# Fitting a nanobody to the strands and helices of ribonuclease H

A tryptophan sat on a strand of ribonuclease H from Hyphomicrobiales, its broad ring standing out in a site rich in charged side chains. This protein was the target for a series of nanobody variants, each made from and compared with the best design so far, called the reference. All structures and binding effects here came from computation rather than experiment.

Target: MIHIYTDGACEPNPGAGGWSFVVYEDGLEVTNRNGGDVQSTNNIMEMTGLLAALEYCVRAGFEPGSVIIHCDSQYCVKGVNVWRHGWAKKDWRRGETKELANAGLWKAIAAAHDAFPCRVEWVRGHSGVPGNERADRLAAKGLAYVLGCVEDAA

Starting nanobody: QVQLVESGGGVVQPGRSLRLSCAASGSTSSINSMGWYRQAPGKQRELVASILVEEDTTNYADSVKGRFTISRDNSKNTMYLQMNSLKPEDTAVYYCYADQDYRRLSFIYNFKLYWGQGTQVTVSS

Folding the sequences together gives this model.
């Protein structure tokens, strides 16, 4: 069984952010990723981590039935499992004149999850779950990297 | 682009040793992790060992701890799996993998995953 933990952080929100995922196969860390963005939100970083994990699973050739993705964002978990189906029917809009918030990312996540329909489950953040804590530190690392790039560019 | 070339498989008697090699060539500077999987006939593939390059941390499946050692020679871009005290249950095709991440140079993620073609290890009397 493969367990993947994703995370995103943005402090201040909005502001510079970081994202991560970490992959465990039978309790052993196989790989991890982190990155960031100079201007983002908490939700965008959480979604980026989830999207990256789904895309990794496809490239790694995992079987969807062998993977559980754990995410501490209710927005991401409810969005990918439930809300995206309604949003797709409404052409990713909120009413006739407004775009759904984060519609581009939601389209990408929906397509990635259709391509890799694994379980995506909520995990309580900051509660001693080792994989979630590892993902949290990796997201902080991605944020720190981005802050270093911004400072160099100034 | 990274290419992985495996070598060192073969047929050996129980209790003997083999050393597998995985030579990486091409654009190897952004490799994030490397490791070995194995797949026996009729079984799911399983992770045997991994190296997390940045942390320089090694991980081993319980079934191989104390018997197998993963290592890297950075000067040759080659990863090794030293397999000691081989058992019939170690019989499998062994695949090396490397994942490569270019995100360190951009604000968007980008990654590639590479696999070797596999090398057969057979442990039998």
């Amino acid at each position: 069984m493969i367990h993947i933990y994703t995370d995103g952080a943005c402090e201040p929100n909005p502001g510079a952010g970081g994202w991560s995922f970490v992959v465990y196969e039978d309790g052993l860390e196989v790989t991890n990723r982190n990155g960031g963005d100079v201007q983002s939100t908490n939700n965008i970083m959480e979604m980026t981590g989830l999207l990256a994990a789904l895309e990794y699973c496809v490239r790694a050739g995992f079987e969807p039935g062998s993977v559980i993705i754990h995410c501490d964002s209710q927005y991401c978990v409810k969005g990918v499992n439930v809300w995206r189906h309604g949003w797709a029917k409404k052409d990713w809009r909120r009413g006739e004149t407004k775009e759904l918030a984060n519609a581009g990312l939601w389209k990408a996540i929906a397509a990635a999850h259709d391509a890799f329909p694994c379980r995506v489950e909520w995990v309580r953040g900051h509660s001693g779950v080792p994989g979630n804590e590892r993902a949290d530190r990796l997201a902080a690392k991605g944020l720190a990297y981005v802050l270093g790039c911004v400072e160099d560019a100034a | 682009q990274v290419q992985l070339v495996e070598s060192g498989g073969g047929v050996v008697q129980p209790g003997r040793s083999l050393r597998l090699s995985c030579a990486a060539s091409g654009s190897t500077s952004s490799i994030n992790s490397m490791g070995w999987y194995r797949q026996a006939p009729g079984k799911q593939r399983e992770l045997v060992a991994s190296i997390l390059v940045e942390e320089d941390t090694t991980n081993y499946a319980d079934s191989v701890k104390g018997r197998f050692t993963i290592s890297r020679d950075n000067s040759k871009n080659t990863m090794y799996l030293q397999m000691n005290s081989l058992k019939p249950e170690d019989t499998a095709v062994y695949y090396c993998y490397a994942d490569q991440d270019y995100r360190r140079l951009s604000f968007i993620y980008n990654f590639k995953l590479y696999w070797g073609q596999g090398t057969q290890v057979t442990v039998s009397s």

Numbering runs sequentially along each chain, not by an antibody scheme, and every edit belongs to the binder.

## CDR2 and the target's strands

Glu55Leu, in CDR2, had a negative predicted effect. The glutamate had formed a salt bridge with target Arg134, despite lying near the like-charged target Glu29. Leucine left the binder without a reliable pose, so the salt bridge may have outweighed the repulsion.

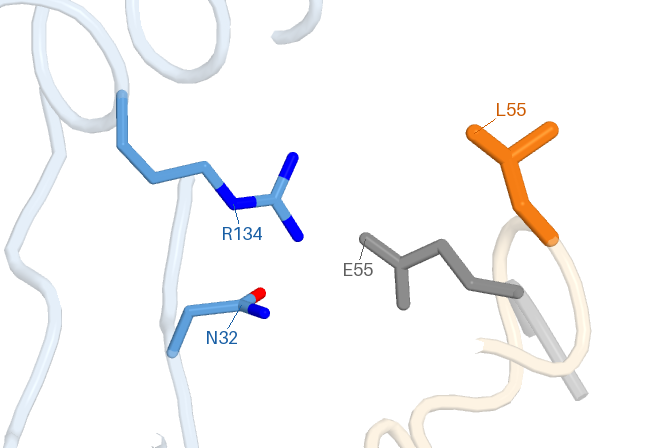
Glu55Leu, with the old side chain in gray, the new one in orange, and target Asn32 and Arg134 in blue. The close-ups each come from a single predicted structure, whose polar contacts are dashed; the text follows the consensus of the predictions, so the two can differ.

With Leu52Gly, in the same loop, the modelled interaction got weaker. Leucine had rested against target Glu29, and the glycine variant could not be placed with confidence. Removing the side chain probably cost packing and loosened the loop.

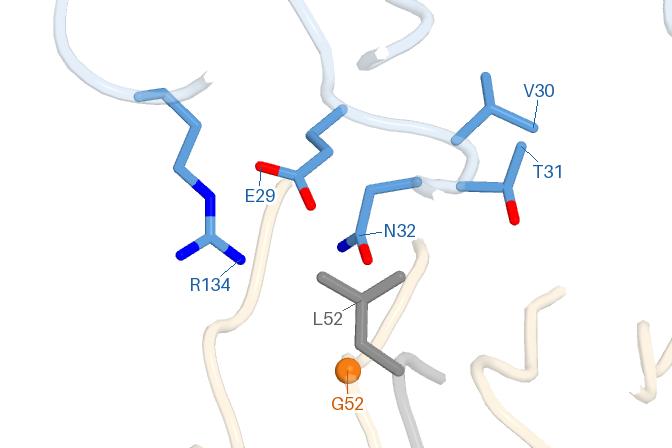
Leu52Gly beside target Glu29, Val30 and Thr31.

## CDR3, CDR1 and the surface around target Trp19

Leu105Tyr, in CDR3, left the modelled interaction about the same and was not kept. Leucine had only grazed target Tyr145, and tyrosine just brushed target Gly36, so neither seemed to contribute much.

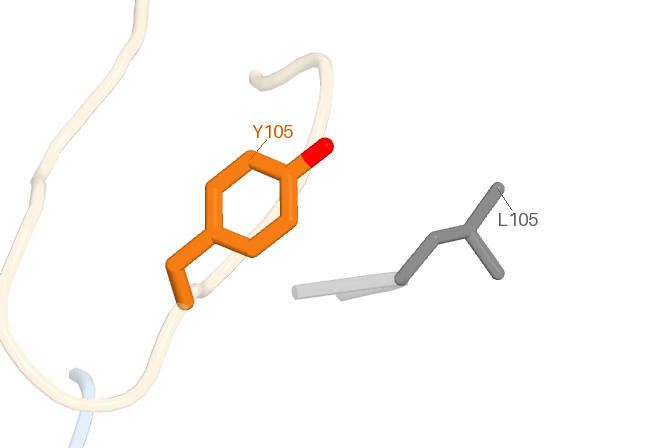
Leu105Tyr, with the old binder laid onto the new pose.

Tyr109Phe, further along CDR3, made the modelled interaction much stronger and became the reference. Tyrosine had lain against target Trp19, Ala52 and Glu55, whereas phenylalanine met target Trp19, Thr48, Leu51 and Ala52. This largely nonpolar patch probably suited a ring with no hydroxyl to bury. Elsewhere, binder Asp99 gained a hydrogen bond to target Tyr56.

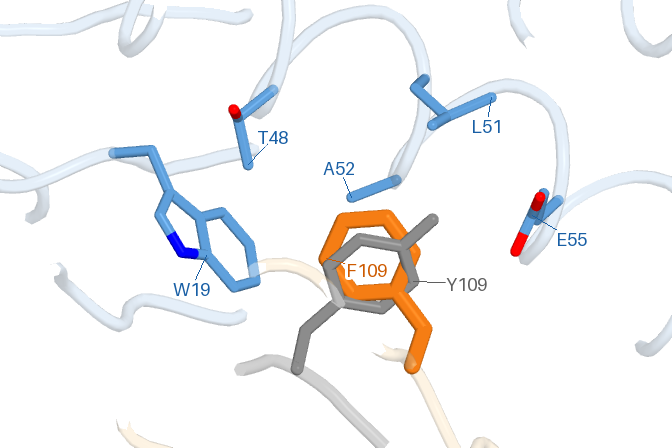
Tyr109Phe among target Trp19, Thr48, Leu51, Ala52 and Glu55.

In CDR1, the predicted effect of Asn32Arg was strongly negative. Asparagine had hydrogen-bonded to target Thr31 and to the backbone of target Asn32. Arginine kept only the backbone bond and brought its positive charge close to target Arg33, a likely source of repulsion.

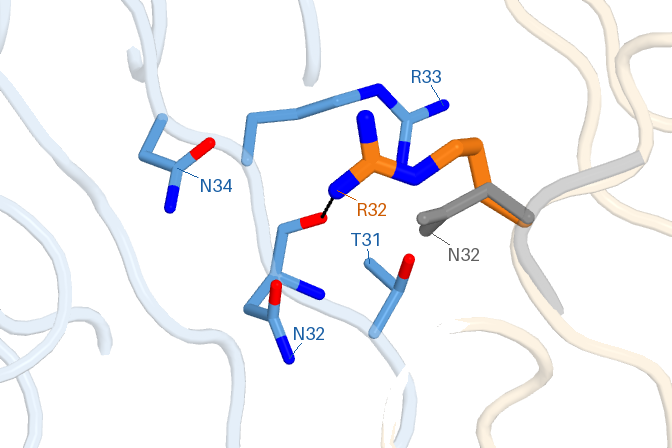
Asn32Arg beside target Thr31, Asn32 and Arg33.

Arg104Gly, in CDR3, weakened the modelled interaction. Arginine had merely skimmed target Gly36, and glycine made no lasting contact, which explains little. The cost may have been indirect, since binder Asp99 lost its bond to target Tyr56 and binder Phe109 lost touch with target Leu51.

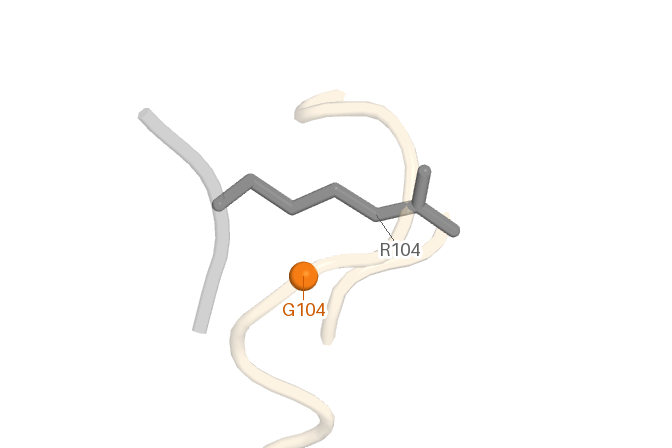
Arg104Gly, with the old binder superimposed on the new pose.

## CDR2 and the base of CDR3

The modelled interaction got much weaker with Leu52Phe. Leucine's contact with target Glu29 gave way to an uncertain pose, suggesting that a rigid aromatic ring was too bulky beside this strand.

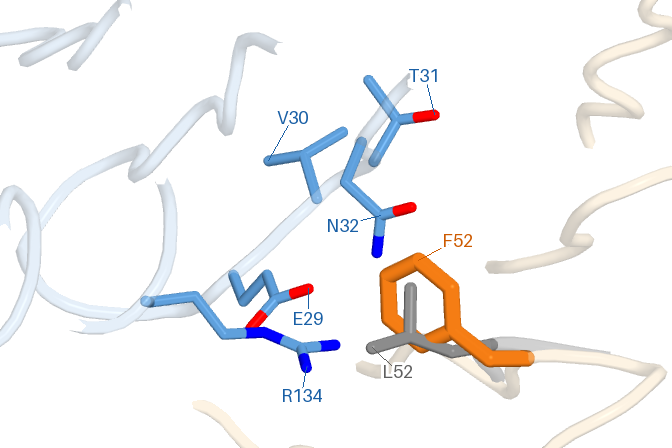
Leu52Phe near target Glu29, Val30 and Thr31.

Leu113His, at the end of CDR3, had a positive predicted effect and was carried forward. Histidine preserved leucine's packing against target Tyr56, Arg59 and Ala60, and added a hydrogen bond to that alanine's backbone, a plausible source of the gain. Binder Tyr97 also switched its hydrogen bond from the backbone of target Val30 to target Tyr56.

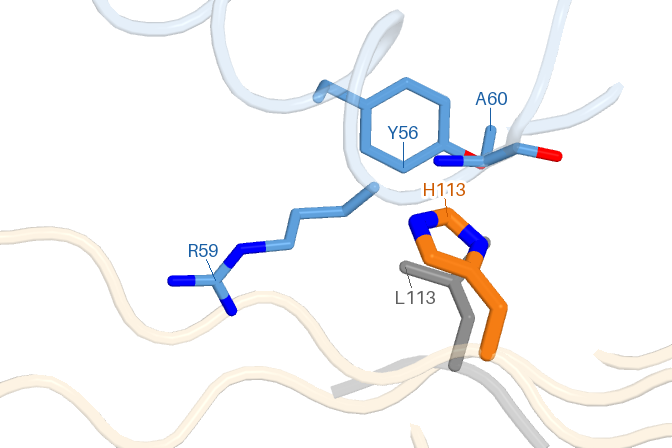
Leu113His against target Tyr56, Arg59 and Ala60.

Leu52Ile in CDR2 and Gln100Ala in CDR3 together strengthened the modelled interaction, and both entered the reference. Isoleucine touched target Glu29 and Thr31, as leucine had by then. Glutamine had hardly reached target Arg33, while alanine hydrogen-bonded to it through the binder's backbone. Binder Phe107 also settled against target Thr48. Neither edit was tried alone, so the credit cannot be divided.

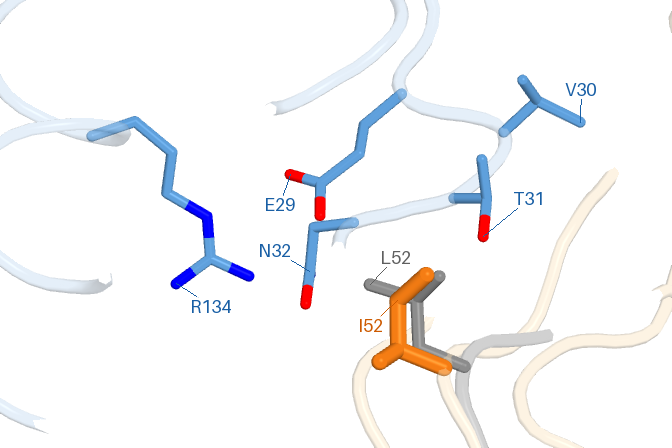
Leu52Ile beside target Glu29, Val30 and Thr31.

The predicted effect of Ile52Met was roughly neutral, and isoleucine stayed. Methionine added target Val30 to the existing contacts with Glu29 and Thr31, but binder Asn59 lost its hydrogen bond to the backbone of target Glu29. The gain and loss may have cancelled.

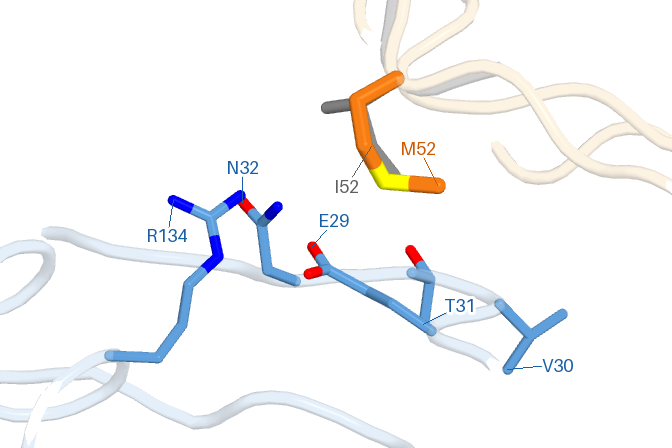
Ile52Met alongside target Glu29, Val30 and Thr31.

## CDR3 around target Arg33

Tyr102Gly gave a stronger modelled interaction and a new reference. Tyrosine had leaned on target Arg33, which glycine scarcely touched. However, the backbone of binder Asp101 now hydrogen-bonded to that arginine, and binder Arg104 bonded to the backbone of target Asn34. Glycine's small size and flexibility may have let the loop lie closer along the strand.

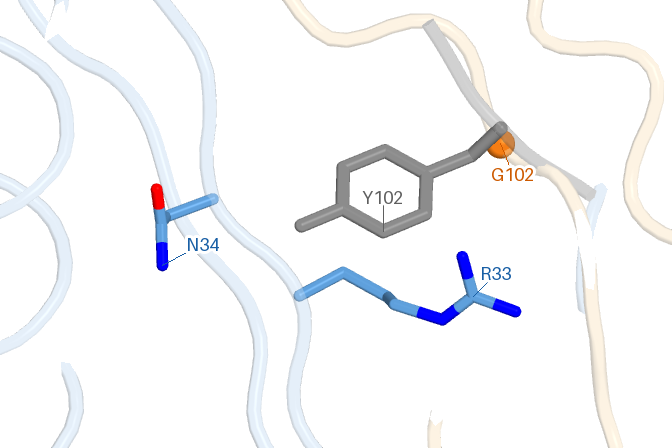
Tyr102Gly next to target Arg33 and Asn34.

For Phe111Tyr, the predicted effect was negative. Phenylalanine had nestled among target Phe21, Arg33, Ala52, Tyr56 and Arg59. Tyrosine kept most of these neighbours and hydrogen-bonded to the backbone of target Ala52, but binder Phe109 lost contact with target Thr48. The new bond perhaps failed to repay the cost of burying a hydroxyl and disturbing the nearby ring.

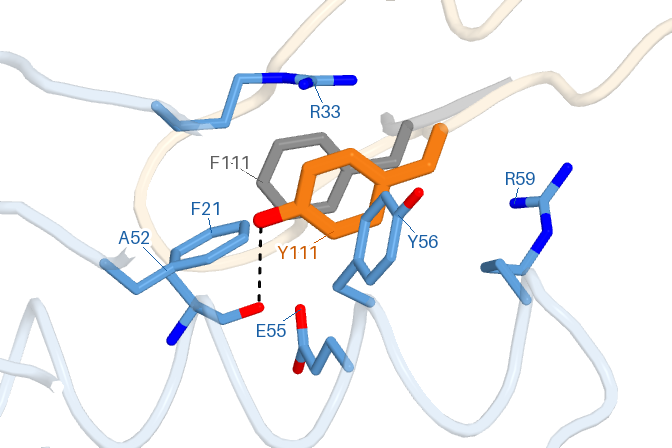
Phe111Tyr among target Phe21, Arg33, Ala52, Tyr56 and Arg59.

Asp99Lys made the modelled interaction far weaker. Aspartate had formed a salt bridge with target Arg33 and hydrogen bonds with target Thr31 and Tyr56. No dependable pose emerged with lysine, probably because reversing the charge broke this network and set two positive groups together.

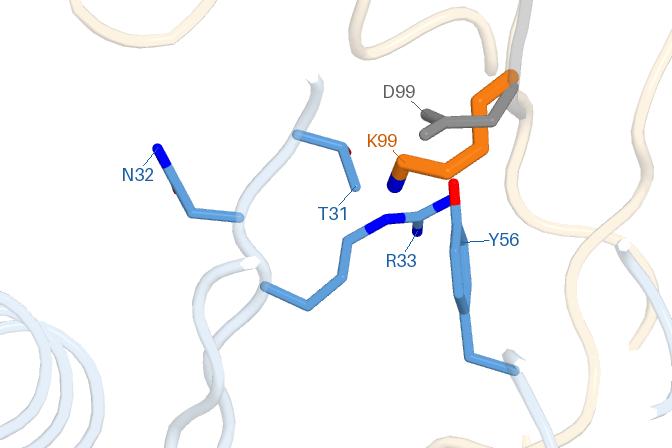
Asp99Lys laid onto the earlier design's pose, with target Thr31, Arg33 and Tyr56.

## The middle of CDR3 and the edge of CDR2

Phe107Tyr made little difference to the modelled interaction and was not retained. Both rings sat against target Thr48, and tyrosine added a hydrogen bond to target Asp37. Such a bond can bring little when it merely replaces bonds to water.

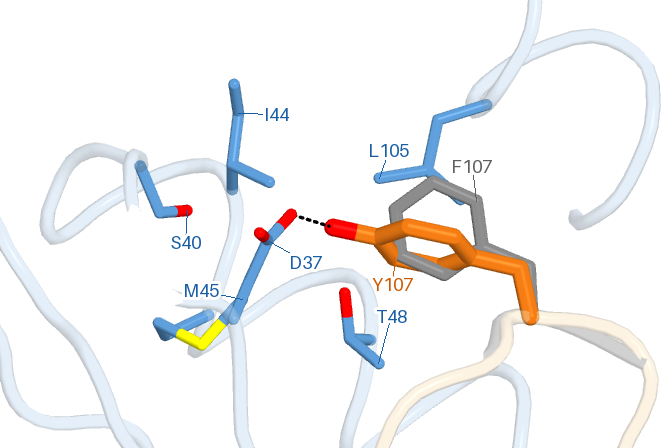
Phe107Tyr near target Asp37, Ile44, Met45 and Thr48.

Arg104Gly, tried on the current reference, had a negative predicted effect. By now the arginine hydrogen-bonded to target Asn34, lay against target Gly35 and Tyr145, and paired backbone to backbone with target Gly36. Glycine held none of this, and binder Leu105 and Phe107 also lost packing, so the arginine probably helped position this stretch of loop.

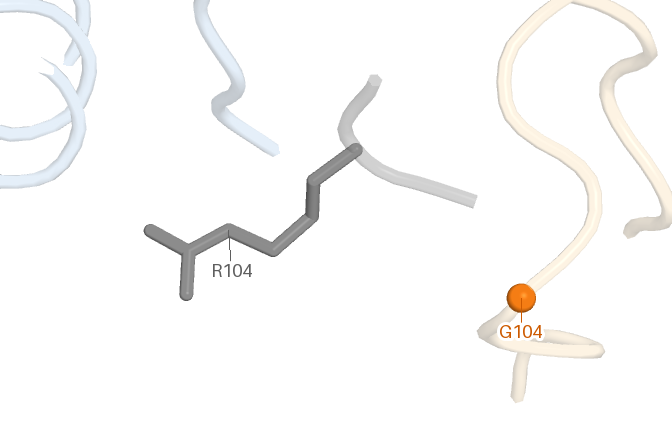
Arg104Gly, with the old binder overlaid on the new pose.

With the reversion Phe109Tyr, the modelled interaction got weaker. The ring kept target Trp19 and Ala52 but lost target Thr48, Leu51 and Glu55, and binder Leu105 came away from target Gly36 and Tyr145. This again suggested that the patch accommodated a hydroxyl poorly.

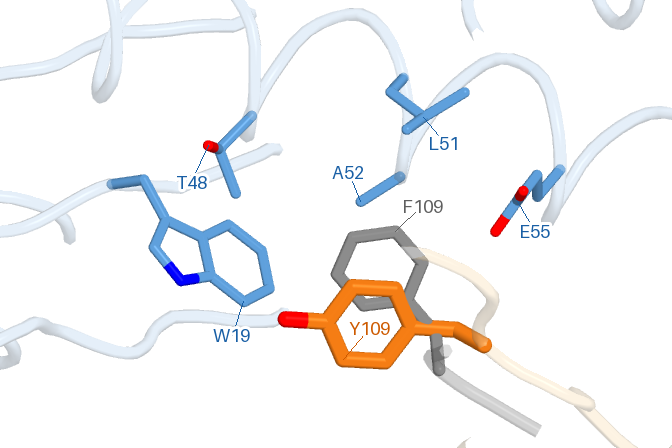
Phe109Tyr among target Trp19, Thr48, Leu51, Ala52 and Glu55.

Back in CDR2, the predicted effect of Asn59Glu was negative. Asparagine had touched target Leu28 and hydrogen-bonded to the backbone of target Glu29. Glutamate lost both contacts and lay against that acidic residue, apparently trading a useful bond for repulsion.

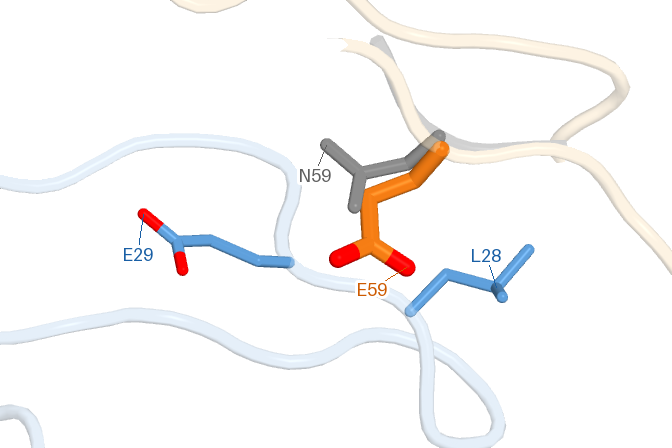
Asn59Glu beside target Leu28 and Glu29.

Arg104Val and Phe109His, made together in CDR3, weakened the modelled interaction. Valine kept none of arginine's hold on the target. Histidine still met target Trp19 and hydrogen-bonded to target Glu55, but gave up packing with target Thr48, Leu51 and Ala52. Either edit, or both, could have been responsible.

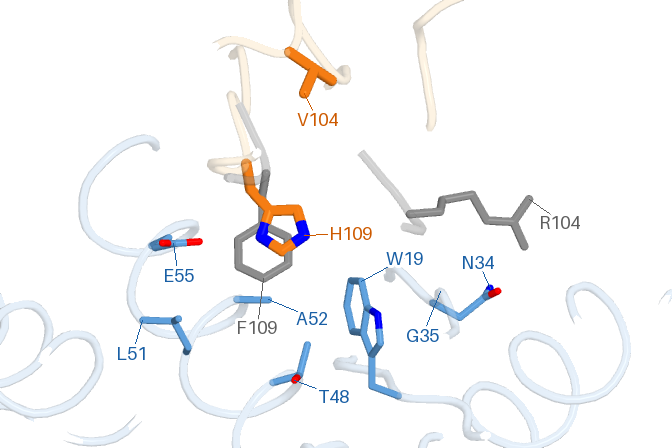
Arg104Val and Phe109His with target Trp19, Asn34, Gly35, Thr48 and Glu55.

## The whole interface

The best design overall carried Leu52Ile, Gln100Ala, Tyr102Gly, Tyr109Phe and Leu113His. Its modelled interaction was much stronger than the starting nanobody's, and its interface was predicted with confidence.

Final nanobody: QVQLVESGGGVVQPGRSLRLSCAASGSTSSINSMGWYRQAPGKQRELVASIIVEEDTTNYADSVKGRFTISRDNSKNTMYLQMNSLKPEDTAVYYCYADADGRRLSFIFNFKHYWGQGTQVTVSS

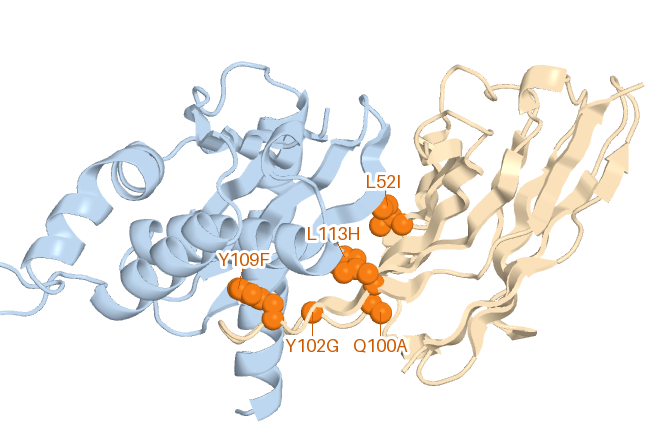
The final complex, with the target in pale blue, the binder in pale orange, and side chains that differ from the start as orange spheres.

The predictions favored a binder whose CDR3 carried most of the interface. Phenylalanine suited binder positions 109 and 111, against target Trp19, Phe21 and the adjacent helix. Binder Asp99 supplied a negative charge for target Arg33, Arg104 followed the target's strand, and His113 combined packing with a hydrogen bond. Glycine was preferred to tyrosine at binder position 102, while position 107 accepted phenylalanine or tyrosine.

Outside CDR3, the predictions favored a medium-sized, nonaromatic hydrophobic side chain at binder position 52, neutral asparagines at 32 and 59, and a glutamate at 55 facing target Arg134. They disfavored glycine or phenylalanine at 52, loss of the arginine at 104, hydroxyls on the rings at 109 and 111, and new like charges beside target Arg33 or Glu29.